Scientist: The target is a DUF2750 domain-containing protein from Veronia.

Target sequence: MDESGTTVESFVETTIRYHSVWSLWSVSGWVLCNSAFYQDTDVIPFWTSEADAAQHCNGEWRAFKPEKIELEEFINVWLPDLAKDDVLLGVEWDEALNGIELEAEELAVIYQKYFSVSH

Starting minibinder: SNPGQLSEALRLMIPVVDEMAREFAREKGITEEEAFLVVEEAARRLSEEQGPLFLVQYADSPEGVAEFRRMFLEALEEVLAEMRASGEIPQ

Modelled complex:
Amino acid sequence: MDESGTTVESFVETTIRYHSVWSLWSVSGWVLCNSAFYQDTDVIPFWTSEADAAQHCNGEWRAFKPEKIELEEFINVWLPDLAKDDVLLGVEWDEALNGIELEAEELAVIYQKYFSVSH
Amino acid sequence: SNPGQLSEALRLMIPVVDEMAREFAREKGITEEEAFLVVEEAARRLSEEQGPLFLVQYADSPEGVAEFRRMFLEALEEVLAEMRASGEIPQ
Repeated sequence: MDESGTTVESFVETTIRYHSVWSLWSVSGWVLCNSAFYQDTDVIPFWTSEADAAQHCNGEWRAFKPEKIELEEFINVWLPDLAKDDVLLGVEWDEALNGIELEAEELAVIYQKYFSVSH
Repeated sequence: SNPGQLSEALRLMIPVVDEMAREFAREKGITEEEAFLVVEEAARRLSEEQGPLFLVQYADSPEGVAEFRRMFLEALEEVLAEMRASGEIPQ
């Protein structure tokens, strides 16, 4: 709970600093995973760096490669699209693919707080 | 559902796309490397047009997969024509 909030805030701050988010892309589209917590629920994982995303390009995921998403696209296109389709976001999953899952609306609210302060 | 595993719909569609790329290469007389470039660009266009779940929405039935094959082949032919016109792929 407290750990999850710290991780999400760190993700938001880092992606704002570098103006980008990373996920995994292949000729068959973006990576899509089963939720660890909800049945019949899809999750797309995201990371703050190319290297963190790249550590997962093995085994079943070997055809995927890190792909950069510009932060404005992530906030203005991805988050609304994922919310519409009820797809969760994985945030900074570790090398064993453990980590939190978050609703797109929740993440959008956190970004709004940071941009409200700057705008 | 098993955490950290690719979704079943994506697992079903990955070989479909792979097969389409290889068949496309053969039919058009281009290399497999060139065919996968065409496939990737077509996939990016569809992702932009239909959202990040563009592929898996077709995975629910054999009819859905057949519709994907027809629609995606049209996209591949359009992309190849453009890449040939630009010189990215030789005539």

Colleague: All structures and binding changes here are computed, not measured.

Scientist: How would you classify the binder mutant I14R, V17L, P52I?

Colleague: As strongly affinity-reducing in the predictions, with no reliable pose. Originally, I14 grazes the target's S28, V17 rests against its V27 and S28, and P52 meets its W78. No single swap can be blamed, and the starting design stays the baseline.

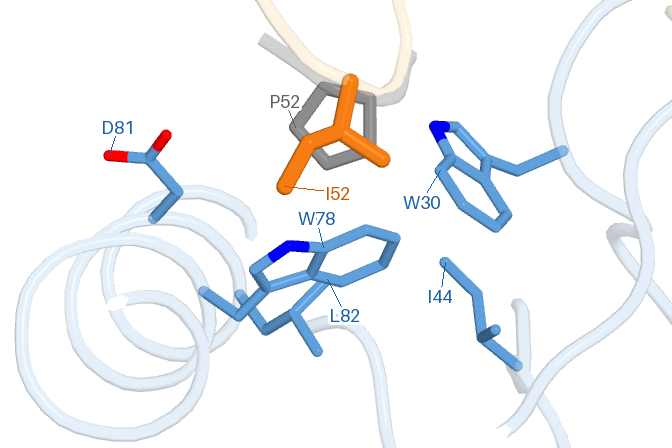
P52I near target W30, W78 and L82; close-ups show old side chains in gray, new ones in orange and target residues in blue. Here and below, any dashes link polar atoms that lie close in one sampled model; the description keeps to bonds found in a majority of the models.

Scientist: What is the expected outcome of E40R?

Colleague: Likely much impaired. In helix 2, E40 forms a salt bridge with the target's K65. Arginine pairs with target E67 instead, and the binder's R44 loses its own bridge there. The charge reversal probably disrupts a complementary arrangement.

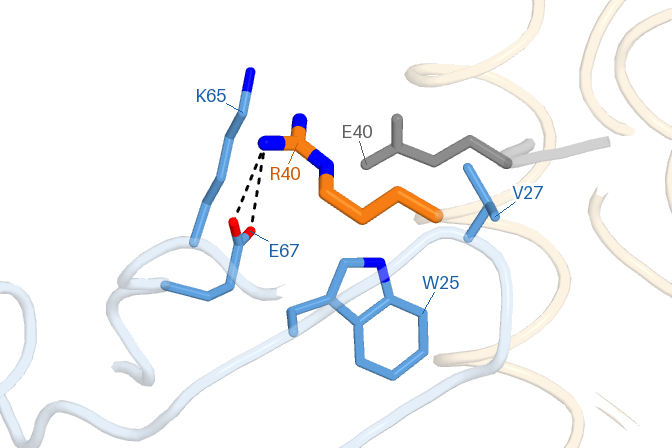
E40R with target W25, V27, K65 and E67.

Scientist: Can P15E, S47E and L55P together be regarded as beneficial?

Colleague: Yes, they are predicted to help, and become the baseline. In helix 2, S47 hydrogen-bonds to target W30, whereas the longer glutamate bonds to both W25 and W30, plausibly a good match for their ring NH groups. Loop position 55 trades target S28 for G29 and L32, and position 15 makes no lasting contact either way. The credit can't be divided.

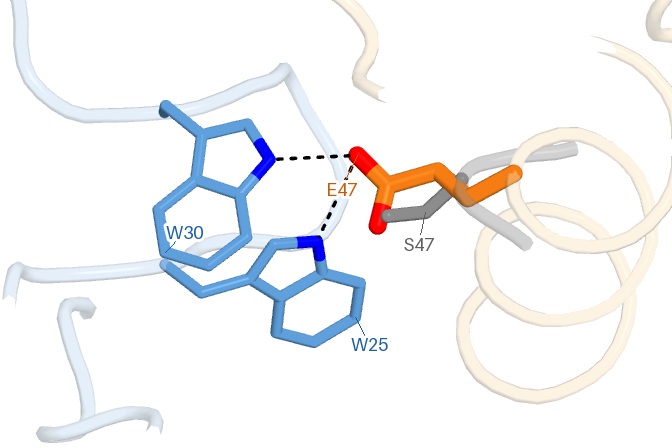
S47E with target W25 and W30, the old binder overlaid on the new pose.

Scientist: Is G4E, L6D, Q57G an improvement on that baseline?

Colleague: No, a large predicted step backward, without a dependable pose. Among these loop residues, G4 skims target N34, L6 nestles against E60, W61 and F64, and Q57 hydrogen-bonds to D85. Aspartate probably suits L6's aromatic, acidic surroundings poorly, though it isn't tested alone.

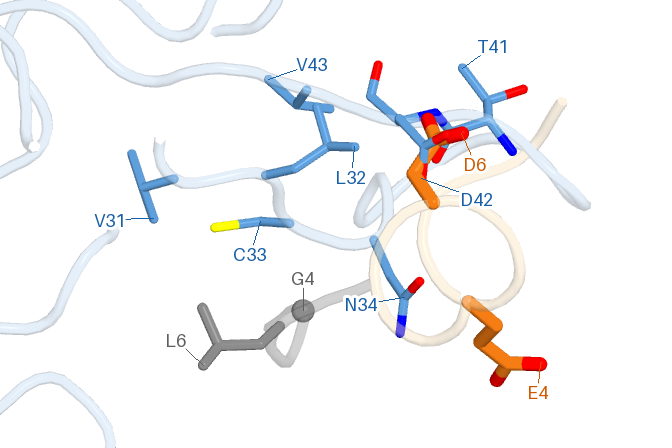
L6D and G4E overlaid on the earlier pose, near target L32, C33, N34 and D42.

Scientist: Does Q57E enhance binding?

Colleague: No, predicted binding is essentially unaltered. Glutamate gives up the hydrogen bond to target D85 and sits beside that like charge, so the bond seems dispensable. The baseline keeps Q57.

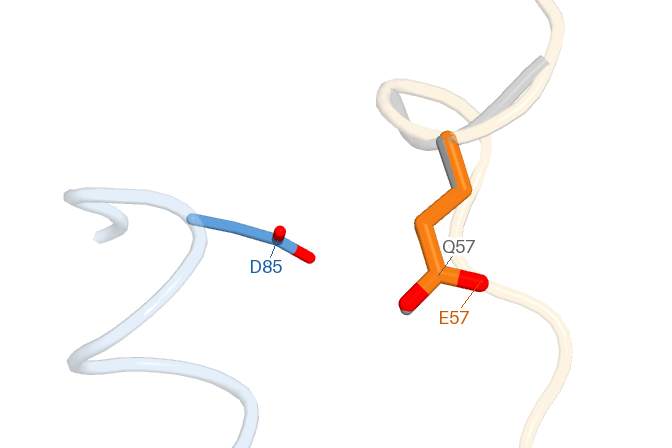
Q57E beside target D85.

Scientist: Does Q5E, S7A, P55R give the target a stronger partner?

Colleague: No, a weaker one is predicted. The pose shifts, and binder positions 5 and 7 lose their backbone hydrogen bonds with target N34 and L32, while L6 leaves E60 and W61. R55 bonds to the backbone of target V27 and S28, apparently too little compensation.

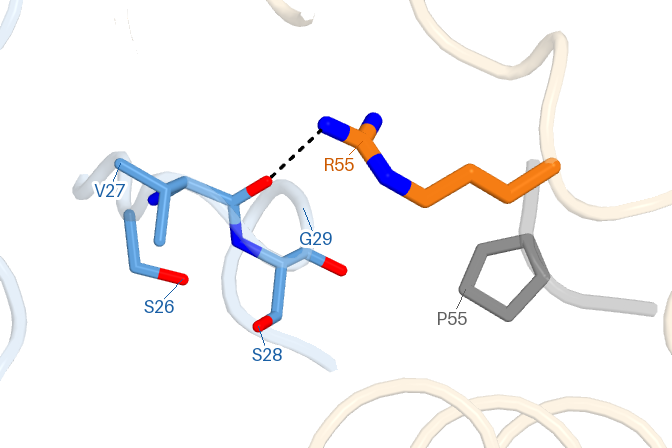
P55R with target V27, S28 and G29, the old binder overlaid on the new pose.

Scientist: How would you classify L10M?

Colleague: As affinity-enhancing in the model, so it joins the baseline. In helix 1, methionine keeps leucine's contacts with target V31, L32 and F64 and also reaches S28. Its flexible, unbranched chain may fit this hydrophobic patch better. The binder also gains hydrogen bonds from S7's side chain to the L32 backbone, and from M13's backbone to S28.

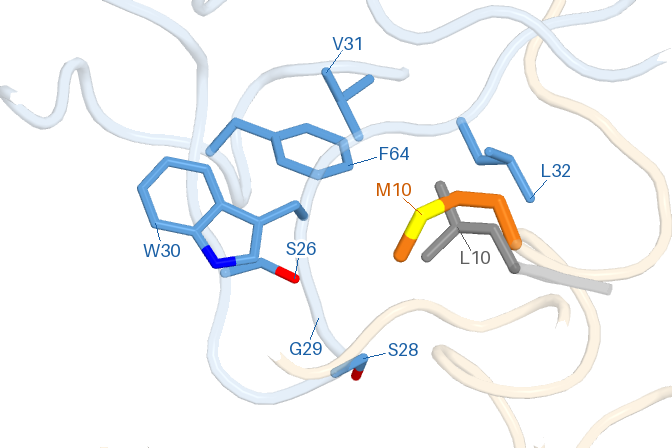
L10M among target S28, V31, L32 and F64.

Scientist: What outcome is expected for P3L?

Colleague: Likely comparable to the baseline, which keeps proline. In the opening loop, P3 touches target A36, and leucine adds W93, L97, N98, G99 and E101. The contacts don't explain why this wider reach brings no gain.

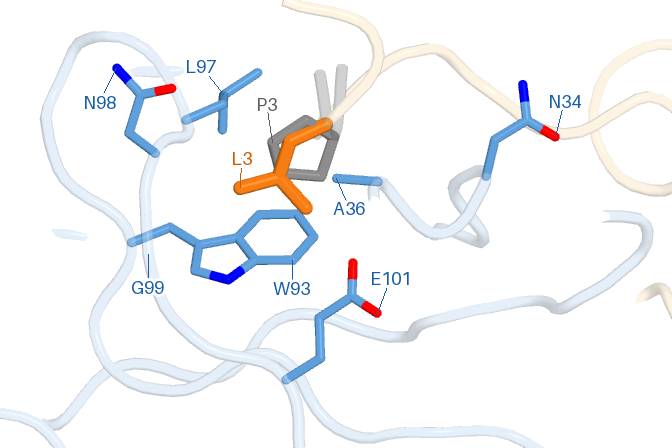
P3L near target A36, W93 and L97.

Scientist: Is S7A beneficial on its own?

Colleague: No, it is predicted to be highly detrimental, and no credible pose emerges. S7 lies against target L32 and C33, bonding to L32's backbone through both its own backbone and its hydroxyl. Alanine removes just that hydroxyl, which suggests it helps anchor the loop.

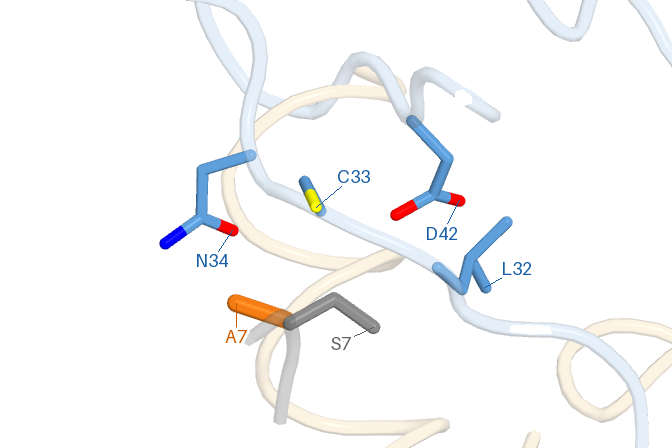
S7A overlaid on the earlier pose, near target L32, C33 and N34.

Scientist: Is P3K, V17I, V56T an improvement?

Colleague: No, a predicted step backward. Position 3 moves from target A36 to L97 and N98, I17 still meets S28, and T56 stays as marginal as valine. The binder's M13 loses its bond to S28, but these modest changes don't identify a cause.

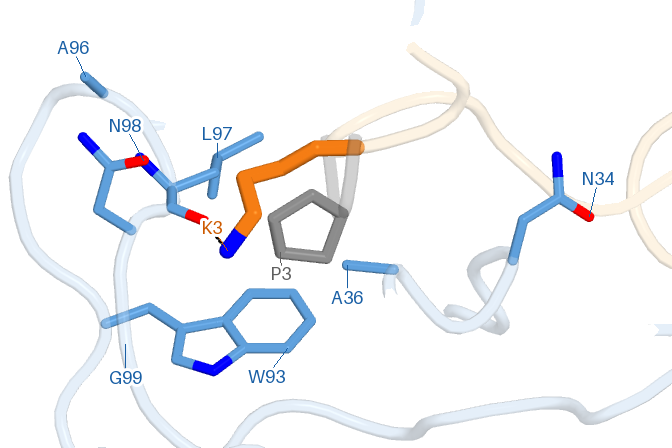
P3K near target A36, L97 and N98.

Scientist: Does S7F, I14L, L53P enhance binding?

Colleague: No, predicted binding falls sharply, with no trustworthy pose. In the baseline, I14 contacts target F64 and L53 shares a backbone hydrogen bond with W30. Either swap could matter, but phenylalanine's bulk and missing hydroxyl at position 7 may be enough.

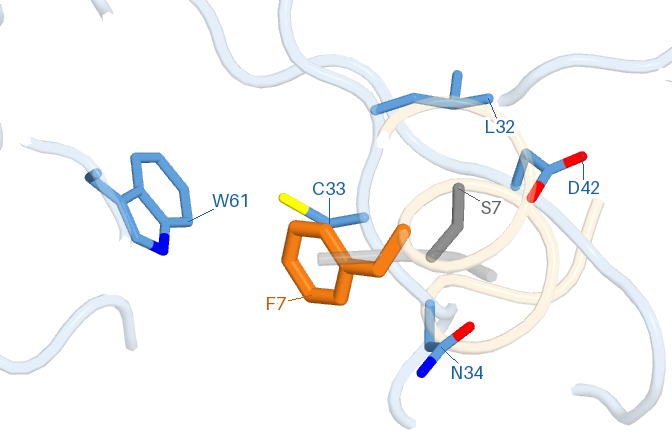
S7F overlaid on the earlier pose, near target L32, C33 and W61.

Scientist: Does I14S make a stronger partner?

Colleague: No, an equivalent one is predicted, so I14 stays. Serine loses target F64 and only brushes S28, and the binder's M13 loses its bond to S28. Neither lost contact appears essential.

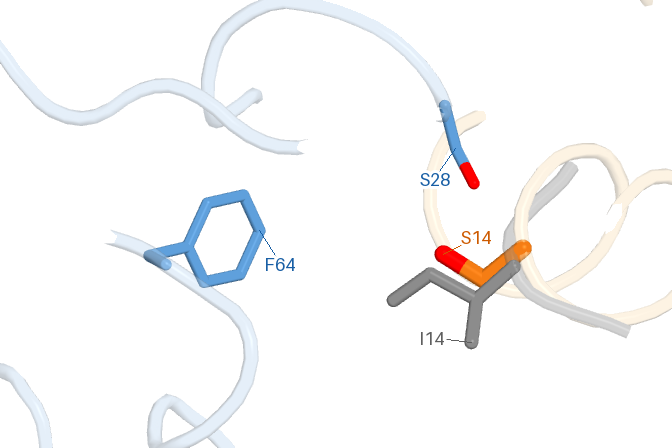
I14S with target S28 and F64.

Scientist: How would you classify N2M, S7Q, E8Y?

Colleague: As strongly affinity-reducing, by prediction. Q7 abandons target L32 to hydrogen-bond with E60. The pose shifts, the binder's L6 moves onto L32 and C33, and Q5 loses its backbone bond with N34. Positions 2 and 8 have little contact before or after, making S7Q the likeliest cause.

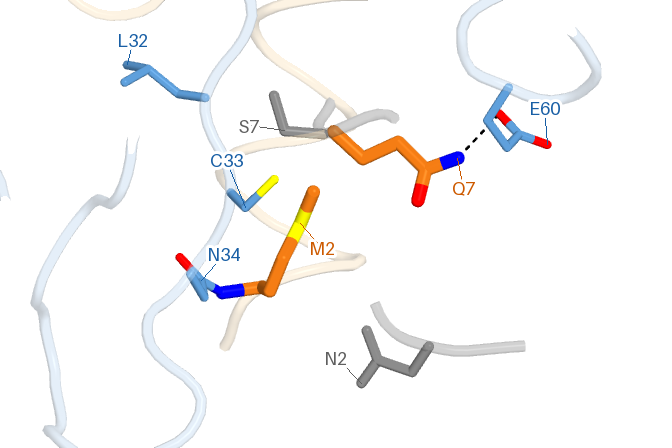
S7Q and N2M with target L32, N34 and E60, the old binder overlaid on the new pose.

Scientist: What do you expect from F72L?

Colleague: Binding likely comparable to the baseline, which keeps F72. This helix 3 residue only grazes target V27, and leucine makes no persistent contact, so there seems little to lose.

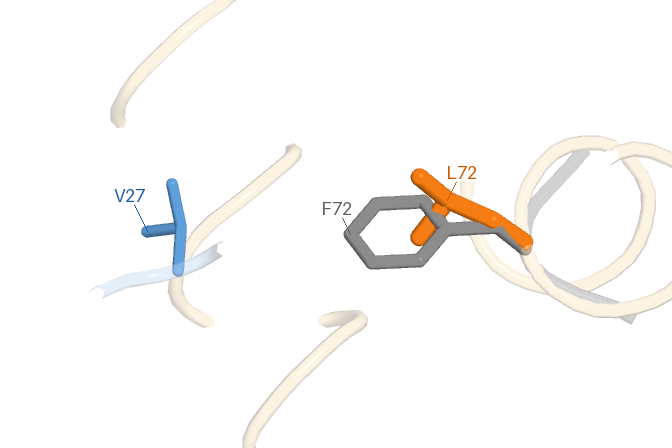
F72L near target V27.

Scientist: Can S7R be regarded as beneficial?

Colleague: No, it is predicted to be very detrimental. Arginine forms a salt bridge with target E60, but the pose shifts and the backbone bonds with target L32 and N34 disappear. The long side chain seems to pull the loop out of register, costing more than the bridge returns.

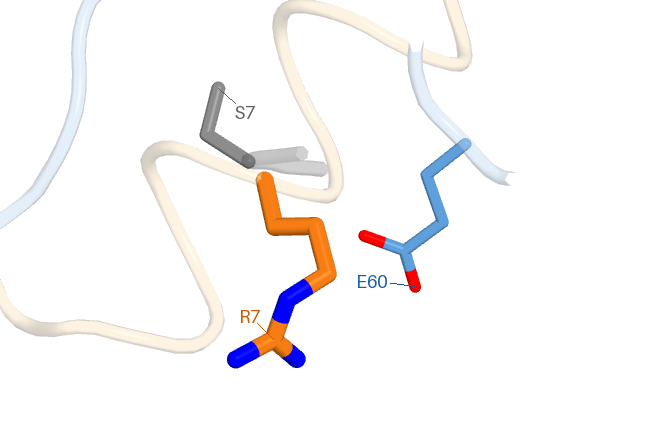
S7R with target E60, the old binder overlaid on the new pose.

Scientist: Is S7T, M10K, R11V an improvement?

Colleague: No, it is predicted to be roughly equal and isn't carried forward. Threonine, also small and hydroxyl-bearing, keeps the backbone pairing with target L32, though not the side-chain bond. K10 loses target V31 and F64 but hydrogen-bonds to the backbone of S28 and W30, while V11 gives up the salt bridge with E60. Gains and losses may cancel.

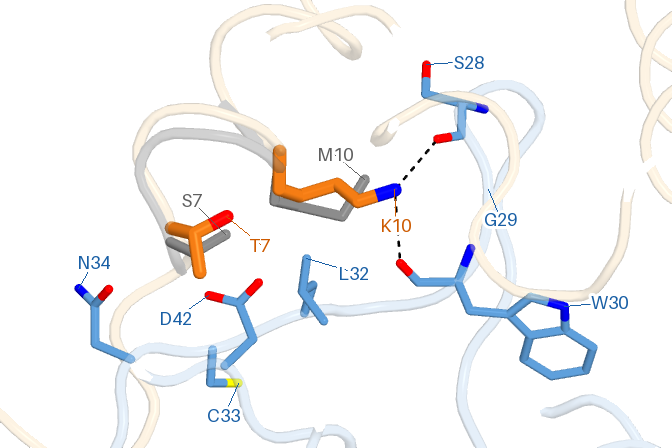
M10K and S7T with target S28, W30, L32 and C33.

Scientist: Does L6Q, M13I, P52V enhance binding?

Colleague: No, predicted binding drops steeply, and no convincing pose remains. The swaps affect L6 against target W61 and F64, M13 at S28, and P52 against W78. Every mutant changing L6 or P52 fares badly, but neither is ever changed alone.

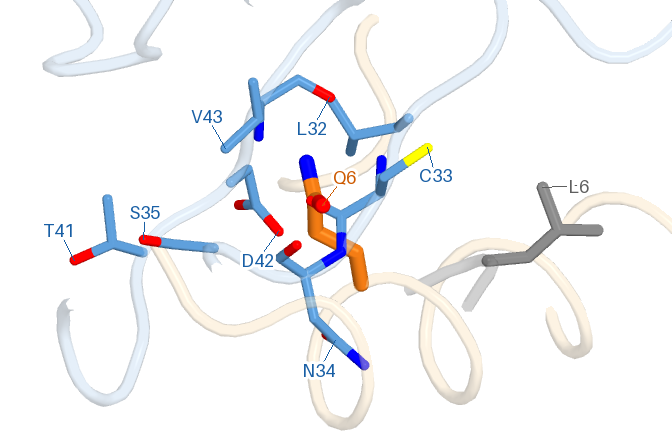
L6Q overlaid on the earlier pose, near target L32, C33, N34 and D42.

Scientist: Which design is best overall?

Colleague: The one carrying L10M, P15E, S47E and L55P. It is predicted to bind far better than the start, with a confidently modelled interface.

Final sequence: SNPGQLSEAMRLMIEVVDEMAREFAREKGITEEEAFLVVEEAARRLEEEQGPLFPVQYADSPEGVAEFRRMFLEALEEVLAEMRASGEIPQ

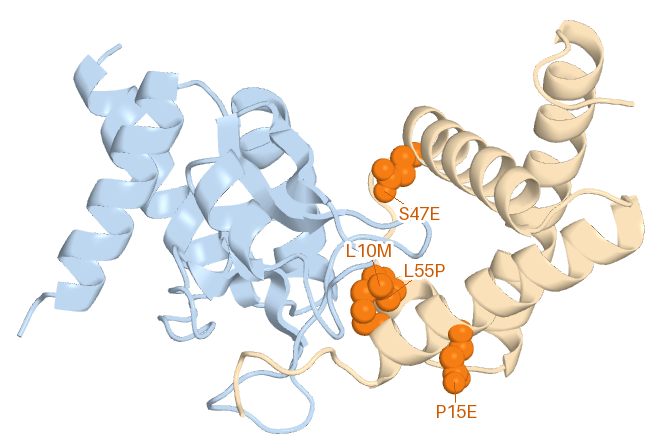
The final complex, with the target in pale blue, the binder in pale orange and side chains changed from the start as orange spheres.

Scientist: What does this target want from a binder?

Colleague: The predictions favor an opening loop whose backbone pairs with target L32 and N34, with serine at binder position 7, or perhaps threonine. Methionine is preferred to leucine at position 10, against the target's V31, L32 and F64. On helix 2, they favor acidic E40 facing target K65, alongside R44 facing E67.

E47 against target W25 and W30, and P55 against L32, are favored only as part of a combined change. Keeping hydrophobic L6 and P52 against the target's aromatic residues looks prudent, while binder positions 3, 14, 57 and 72 each tolerate the lone swap tried.

The predictions argue against alanine or long, bulky side chains at position 7, arginine at 40, and any new contact that costs the opening loop its backbone pairing.